# Fitting a helical minibinder to a barnacle kinase

This site posed a problem of mixed chemistry: exposed hydrocarbon lay beside positive charges and backbone groups available for hydrogen bonding. A binder had to cover the greasy parts without leaving polar groups buried and unpaired. The target came from a non-specific serine/threonine protein kinase of Amphibalanus amphitrite, and the binder had 65 residues. All structures and outcomes here were computed, and none was checked by experiment.

Target sequence: MAGLPDRLSAVPQKMLNVSATGATDPDQVLIDLQRELWSRGIVLKQKGYTLRGKVADPLGKAKMSFELEVCMIQSLNVVGIRRKRLEGDAWCYKRICEQVLRLAGQQTAV

Starting binder sequence: QSEEEELRIIEYLQLGEVVLKKAKEKKQSKEEVREAFLNAVKDESPSITSRVKRAFERELDKVYN

Modelled complex:
Amino acid sequence: MAGLPDRLSAVPQKMLNVSATGATDPDQVLIDLQRELWSRGIVLKQKGYTLRGKVADPLGKAKMSFELEVCMIQSLNVVGIRRKRLEGDAWCYKRICEQVLRLAGQQTAV
Amino acid sequence: QSEEEELRIIEYLQLGEVVLKKAKEKKQSKEEVREAFLNAVKDESPSITSRVKRAFERELDKVYN
């Protein structure tokens, strides 16, 4: 996969929808995201540094789909995670993003 | 307010934590760090900026005593 260019300045002004981590290894963050969401029953499909996931309701109907993109925040030399809702329920999307933010915060604390 | 705004607030709070951690490593001045972070949030609505700025200033003071 070709890496997505970091579009951030010396201080990120276009950090919309990007969670900053304390990590420096984007490949490890990809692994950690997949492991964390797998533990919650969400399988992510990887294409390069982009992970796509779907959430179903109890009847198996697609409730929400989303993407997470692992990128570098060059001004800070740390890994970022860009989020995108593709379809579906905003509340469900927020729940997933909160878990991603929790993972990002754990890496900042270490 | 909106679900998206709540996510952006949390994202800015975590950005602040990373900025402060890196500021210690780079030995940046308190004012350099404050201006850089405040500039990053300047275009957000007042509901976002007020919460984020207050939280950031609190953490900034802890780092720079």
């Amino acid at each position: 996969m070709a890496g997505l260019p970091d579009r951030l300045s010396a201080v990120p002004q276009k950090m919309l929808n990007v969670s900053a981590t304390g990590a420096t290894d984007p490949d490890q963050v990809l692994i950690d995201l997949q492991r964390e969401l797998w533990s919650r029953g969400i399988v992510l499909k990887q294409k390069g540094y982009t992970l796509r996931g779907k959430v179903a309701d109890p009847l198996g109907k697609a409730k929400m789909s989303f993407e997470l993109e692992v990128c570098m925040i060059q001004s800070l030399n740390v890994v970022g995670i860009r989020r995108k809702r593709l379809e579906g329920d905003a509340w469900c999307y927020k729940r997933i993003c909160e878990q991603v933010l929790r993972l990002a915060g754990q890496q900042t604390a270490v | 307010q909106s679900e998206e705004e709540e996510l952006r607030i949390i994202e800015y709070l975590q950005l602040g934590e990373v900025v402060l951690k890196k500021a210690k490593e780079k030995k940046q001045s308190k004012e350099e760090v404050r201006e850089a972070f405040l500039n990053a949030v300047k275009d957000e609505s007042p509901s976002i900026t007020s919460r984020v700025k207050r939280a950031f200033e609190r953490e900034l003071d802890k780092v720079y005593n």

Initially, the binder's first helix ran from the target's Arg83 and Lys94, past Leu101, to Leu76 and Thr108. Each variant was made from the running best and compared with it, and substitutions always refer to the binder.

## 1. Q14I and N39K

Together, Q14I and N39K were predicted to impair binding severely. Binder Gln14 had hydrogen-bonded to the backbone of target Leu101, which an isoleucine side chain cannot do, while binder Asn39 had only grazed target Gln13. The lost bond was a plausible cause, but the variant could not be placed reliably on the target.

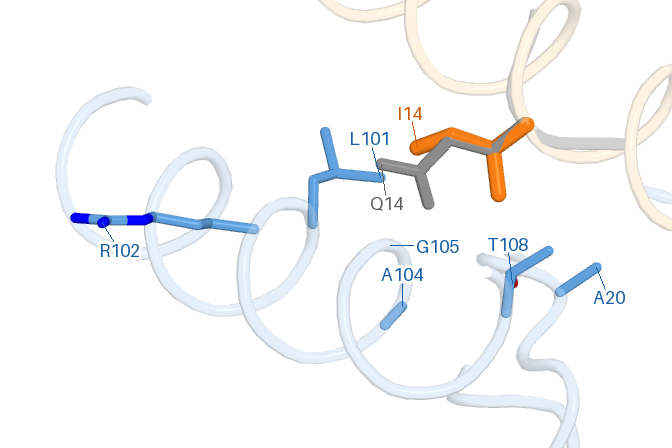
Q14I laid onto the earlier pose near target Ala20, Leu101 and Thr108, with the old side chain gray, the new one orange and target residues blue. These views use one predicted model apiece and draw its polar contacts as dashes; the description keeps to bonds found in a majority of the models.

## 2. E4N, E6W, I10F and K22S

Combining E4N, E6W, I10F and K22S gave a large predicted loss. The binder's Glu4 and Glu6 had formed salt bridges with target Arg83 and Lys94, and their neutral replacements held no lasting contact. Binder Phe10 and Ser22 also scarcely reached target Leu101 and Leu76. Losing the charge pairs probably mattered, though their share was not isolated.

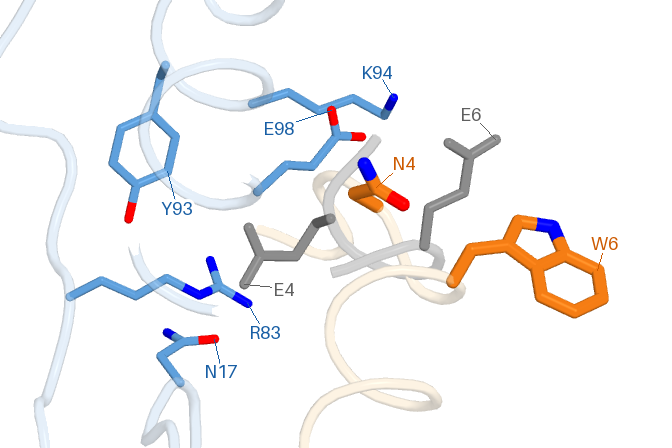
E4N and E6W, with target Arg83 and Lys94.

## 3. E17K and A40L

E17K with A40L was expected to enhance affinity greatly. On the binder's second helix, Ala40 had only brushed target Pro12, whereas the longer Leu40 lay against target Met15, a natural hydrophobic partner. Binder Lys17 largely gave up its predecessor's contact with target Thr108.

Meanwhile, binder Gln14 traded its bond to target Leu101 for hydrogen bonds to Thr108 and the backbones of Ala20 and Ala104. Binder Lys26 lost its bond to target Ser75. Either substitution could have driven the gain, and both entered the running best.

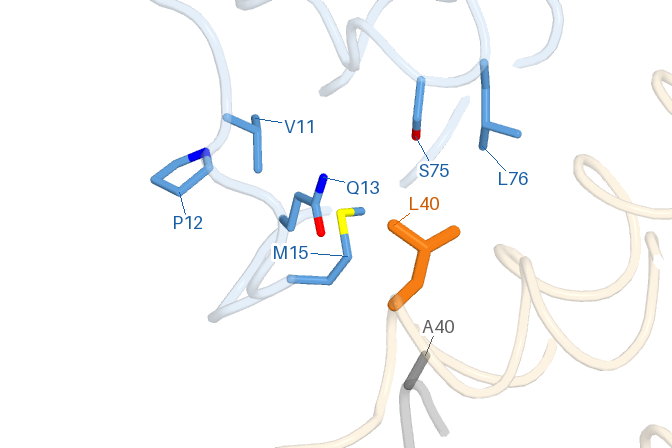
A40L, with target Pro12, Met15 and Leu76.

## 4. A36L

A36L was predicted to be advantageous. Binder Ala36, also on the second helix, had made no persistent contact, but leucine reached target Leu76. Binder Leu15 also gained contact with target Ala20. Better coverage of nonpolar surface likely explained the improvement, and Leu36 was carried forward.

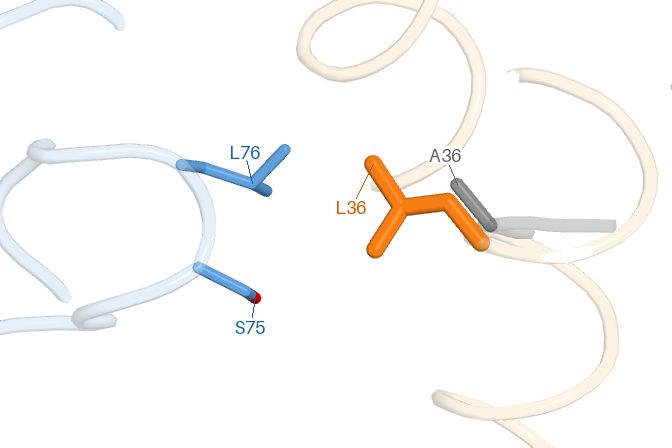
A36L, with target Ser75 and Leu76.

## 5. L7F, I10L, K21R and K22E

The set L7F, I10L, K21R and K22E was expected to reduce affinity sharply. Binder Phe7 left target Arg83 for Glu98 and Leu101, while Leu10 stayed against target Leu101. Binder Arg21 bonded to the backbones of target Gly22 and Gln107 instead of Thr108. The binder's Glu22 and Leu40 lost contact with target Leu76, and Leu40 also left Met15, so uncovering that hydrophobic patch may have been the main cost.

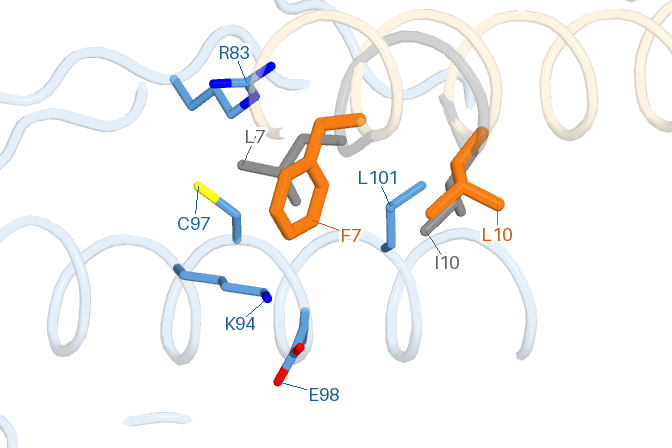
L7F and I10L, with target Arg83, Lys94, Cys97 and Leu101.

## 6. E4W, Q14Y, V18S and K21L

E4W, Q14Y, V18S and K21L were jointly predicted to be very damaging, and no dependable binding geometry emerged. The binder gave up Glu4's salt bridge partner charge, the hydrogen-bonding amide of Gln14 and the amine of Lys21. Polar serine also replaced Val18, which had nestled against target Ala20, Val78 and Thr108. No single cause could be assigned.

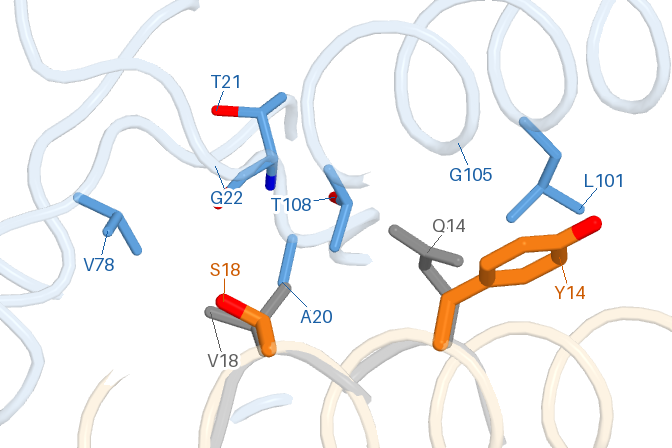
Q14Y and V18S laid onto the earlier pose, with target Ala20, Val78 and Thr108.

## 7. E3D, L13R, Q28W and E44D

E3D, L13R, Q28W and E44D together were predicted to improve binding. Binder Asp3 preserved the salt bridge to target Lys94, and position 13 stayed clear of the target. In the binder's loops, Trp28 reached target Leu76, which Gln28 had not, and Asp44 turned a glancing contact with target Leu16 into a firmer one. Tryptophan's broad ring on a leucine offered an appealing explanation, though it was never tested alone. This variant became the running best.

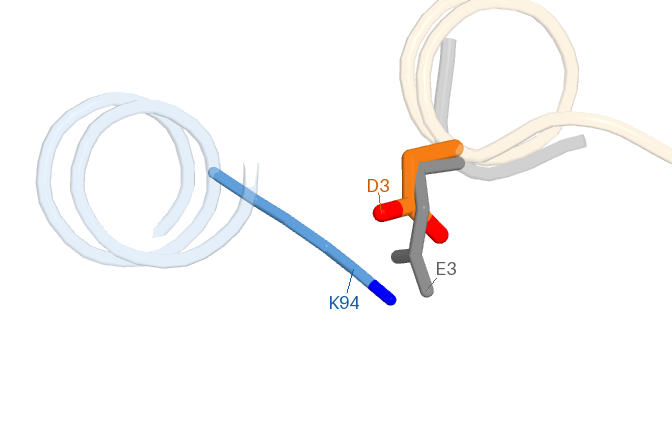
E3D, with target Lys94.

## 8. K21M

K21M was predicted to be tolerated, leaving the running best in place. Binder Lys21 had hydrogen-bonded to the backbones of target Thr108 and Val110, whereas methionine rested against target Gly22. Binder Lys22 gained contact with target Leu76 and Val78, so added packing may have offset the lost bonds.

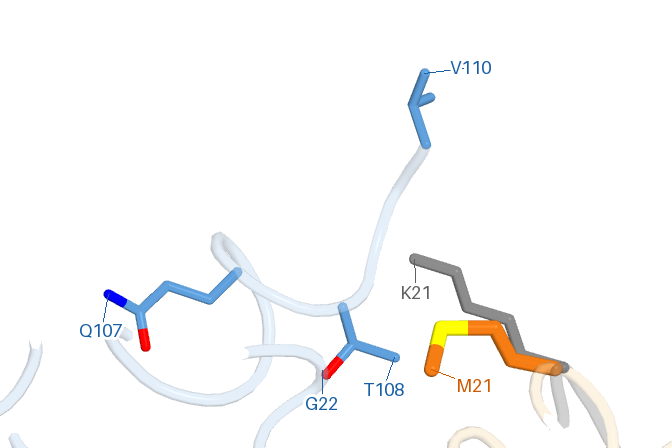
K21M, with target Gly22, Thr108 and Val110.

## 9. L7Y and Q14N

Pairing L7Y with Q14N brought a predicted loss. Binder Tyr7 shifted from target Arg83 toward Glu98 and Leu101, and the binder's salt bridges to target Lys94 disappeared. Binder Asn14, one methylene shorter than glutamine, kept the bond to target Ala20 but lost those to Ala104 and Thr108. Its amide apparently could not span the gap.

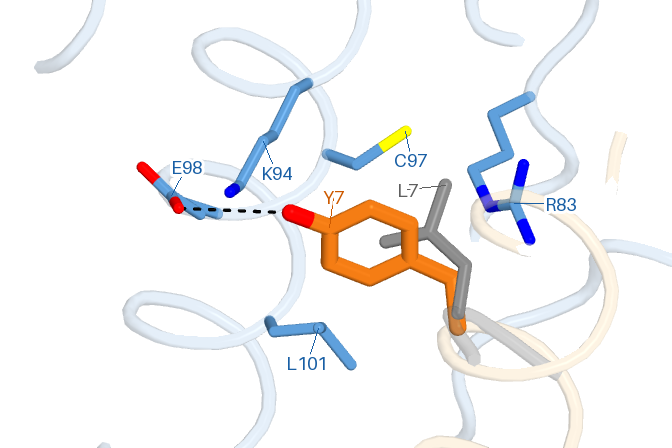
L7Y, with target Arg83, Lys94, Glu98 and Leu101.

## 10. L7F

L7F alone was expected to leave affinity about the same and was not retained. The ring kept leucine's contacts with target Arg83 and Cys97, added Glu98 and Leu101, and left Lys94. The salt bridges to Lys94 again vanished, this time without a net penalty. That suggested the accompanying substitutions mattered in variant 5, and pointed toward Q14N in variant 9, although tyrosine's hydroxyl could also have contributed.

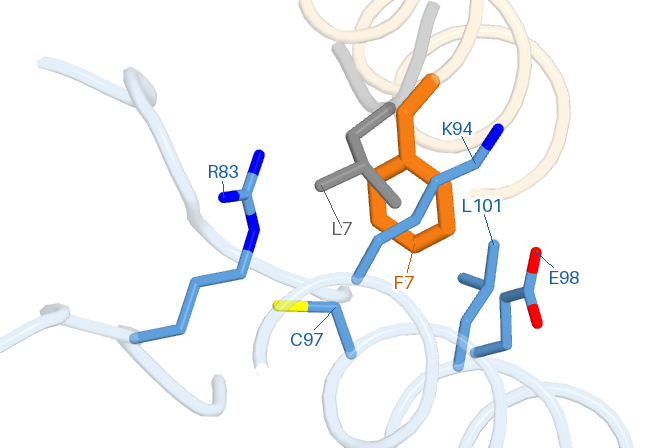
L7F, with target Arg83, Cys97, Glu98 and Leu101.

## 11. I10A and V33A

I10A with V33A was predicted to be neutral and was set aside. Binder Ala10 retained little of isoleucine's contact with target Leu101, and position 33 remained off the interface. Binder Gln14 now leaned against Leu101, perhaps compensating. A large side chain at position 10 seemed dispensable.

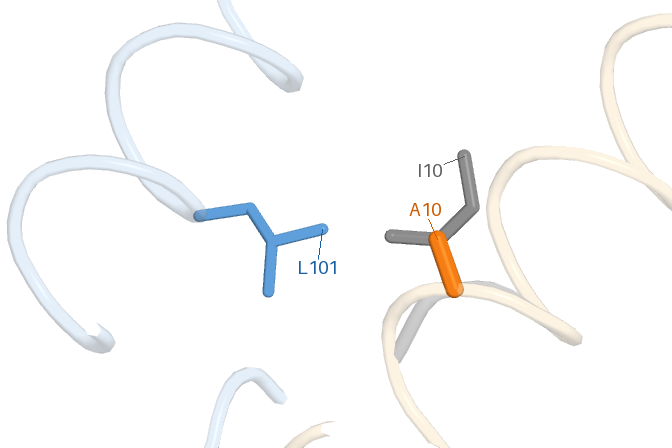
I10A, with target Leu101.

## 12. K21M and S50K

K21M plus S50K gave neither a predicted gain nor a loss, so the running best stood. Binder Met21 again exchanged backbone hydrogen bonds for contact with target Gly22. Position 50, on the binder's third helix, did not engage the target as serine or lysine.

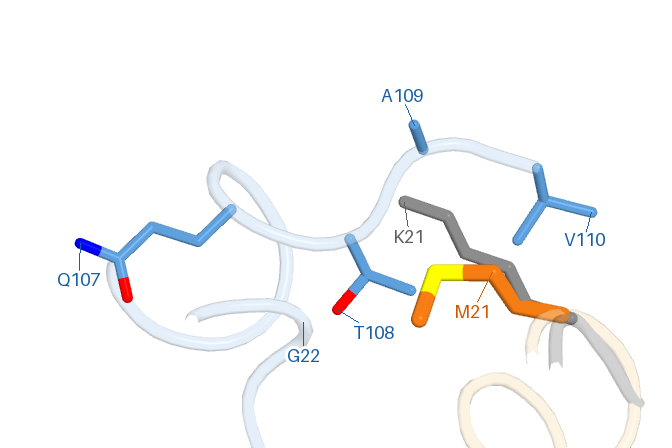
K21M, with target Gly22, Thr108 and Val110.

## 13. K21M and R54K

K21M with R54K was predicted to be tolerated and was not adopted. Binder Met21 behaved as before, and the third-helix swap at position 54 conserved a positive charge away from the interface. The hydrogen bonds of binder Lys21 again looked replaceable.

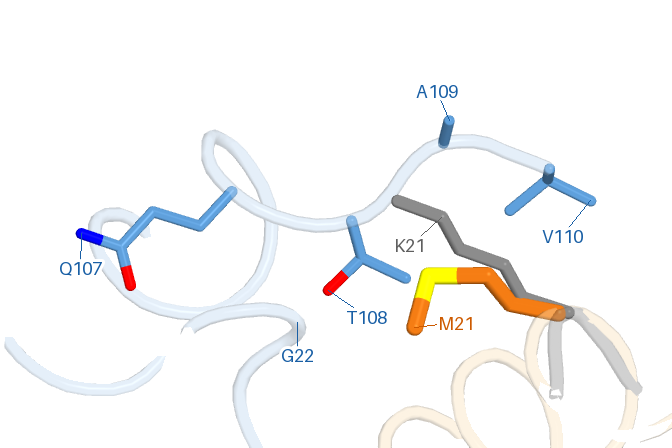
K21M near target Gly22, Gln107, Thr108 and Val110.

## 14. E4P and K21D

E4P and K21D together were expected to reduce affinity drastically, and the binder's placement became uncertain. Proline removed the charge that had paired with target Arg83 and may have disturbed the helix. Aspartate could not donate lysine's hydrogen bonds and might have been repelled by the target's backbone carbonyls. Since methionine was tolerated there, losing Lys21's bonds alone seemed an insufficient explanation.

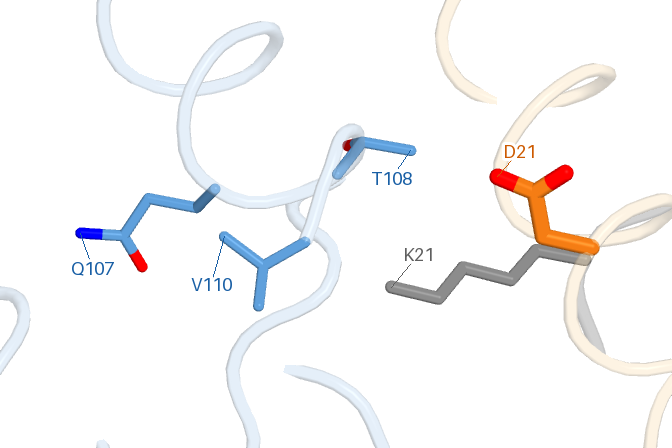
K21D laid onto the earlier pose, with target Gln107, Thr108 and Val110.

## 15. R8L and Q14H

A large predicted loss followed R8L with Q14H. Binder position 8 only skimmed target Leu16, Asn17 and Arg83, before and after. Binder His14 kept the bond to target Ala20 and touched Leu101, but lost the bonds to Ala104 and Thr108. The binder's Glu11 and Leu15 also shed contacts. A rigid ring probably fitted less well than glutamine's flexible amide, though R8L could have shared the blame.

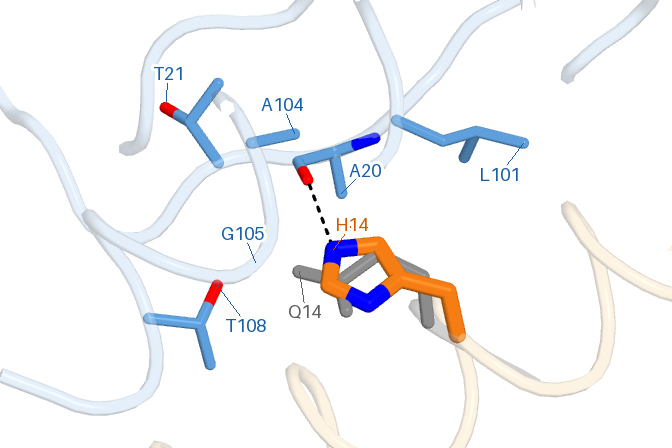
Q14H, with target Ala20, Leu101, Ala104 and Thr108.

## 16. L7N, R8K, L15K and L40E

L7N, R8K, L15K and L40E were predicted to impair binding heavily, leaving no trustworthy model of the complex. R8K was conservative, but the others made interface leucines polar or charged. Binder Leu7 had lain against target Arg83, Lys94 and Cys97, Leu15 against Met15 and Ala20, and Leu40 against Met15 and Leu76. Stripping water from polar groups on such surfaces was probably too costly.

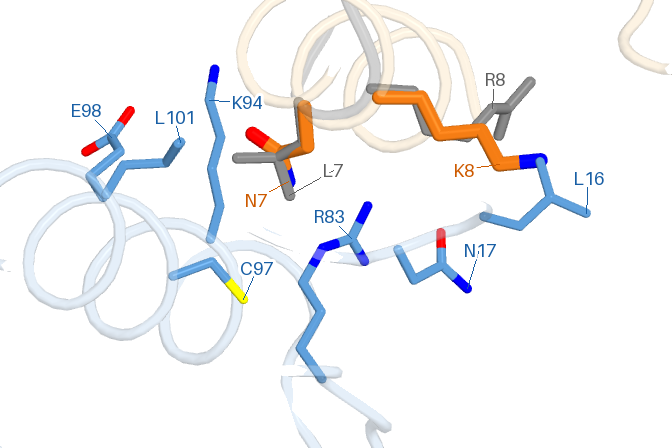
L7N and R8K laid onto the earlier pose, with target Leu16, Arg83, Lys94 and Cys97.

## 17. K27G

K27G was expected to make little difference and was not kept. This binder loop position had no sustained target contact with either residue. A contact between binder Asp43 and target Lys14 lapsed at no evident cost.

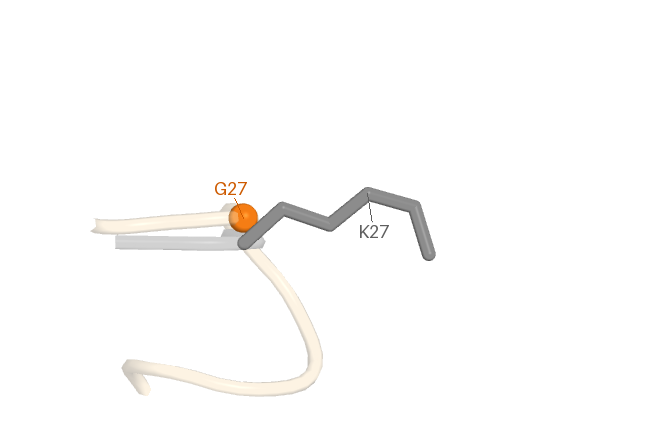
K27G, with no target residue near enough to draw.

## 18. V19M

V19M was predicted to be strongly damaging. Binder Met19 still touched target Leu76, as valine had. However, binder Leu15 lost target Met15 and Ala20, and binder Lys21 lost its bond to target Thr108, despite new contacts from binder Lys22 and Leu40. The longer side chain may have pushed the helix out of its seat.

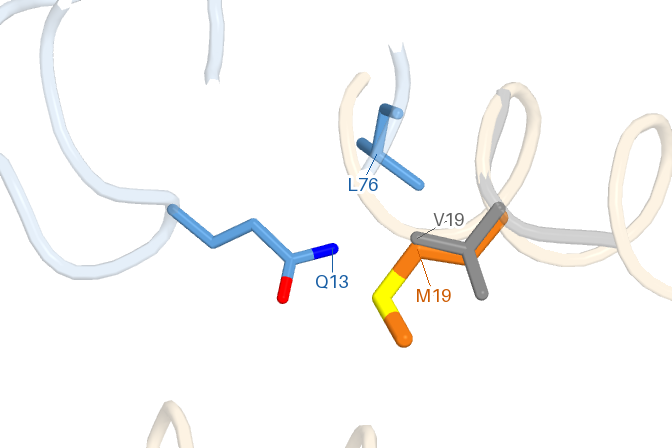
V19M, with target Gln13 and Leu76.

## What this target wants from a binder

The best design was variant 7, carrying E3D, L13R, E17K, Q28W, A36L, A40L and E44D. It had a confidently modelled interface and was a large predicted gain over the start.

Final binder sequence: QSDEEELRIIEYRQLGKVVLKKAKEKKWSKEEVRELFLNLVKDDSPSITSRVKRAFERELDKVYN

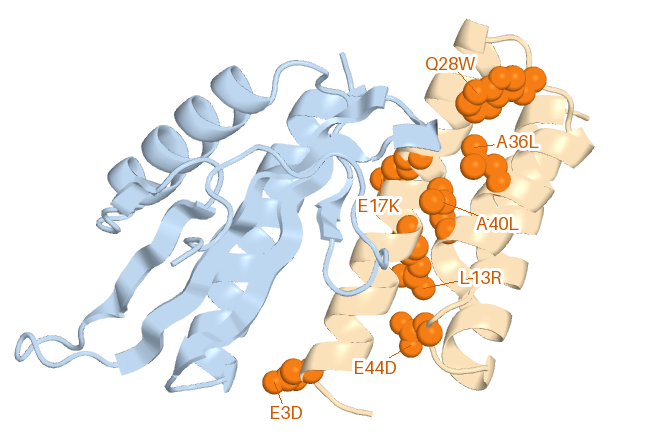
The final complex, with the target pale blue, the binder pale orange and side chains that differ from the start as orange spheres.

The predictions favored hydrophobic cover for target Met15, Ala20, Leu76 and Val78, supplied by binder Leu15, Val18, Val19, Trp28 and Leu40. Leucine at 36 helped when introduced, although its direct contact did not persist in the final model. Binder position 7 accepted leucine or phenylalanine.

They also favored glutamine at binder position 14, bridging target Ala20, Ala104 and Thr108. Every replacement there accompanied a predicted loss, though always alongside other substitutions. Acidic binder residues at 4 and 11 paired with target Arg83, while the salt bridges from 3 and 6 to target Lys94 appeared more negotiable.

Binder positions 10 and 21 allowed alanine and methionine, respectively. The predictions argued against lengthening Val19 to methionine and, less directly, against losing Gln14 or Glu4 or putting polar side chains in place of the binder's interface leucines.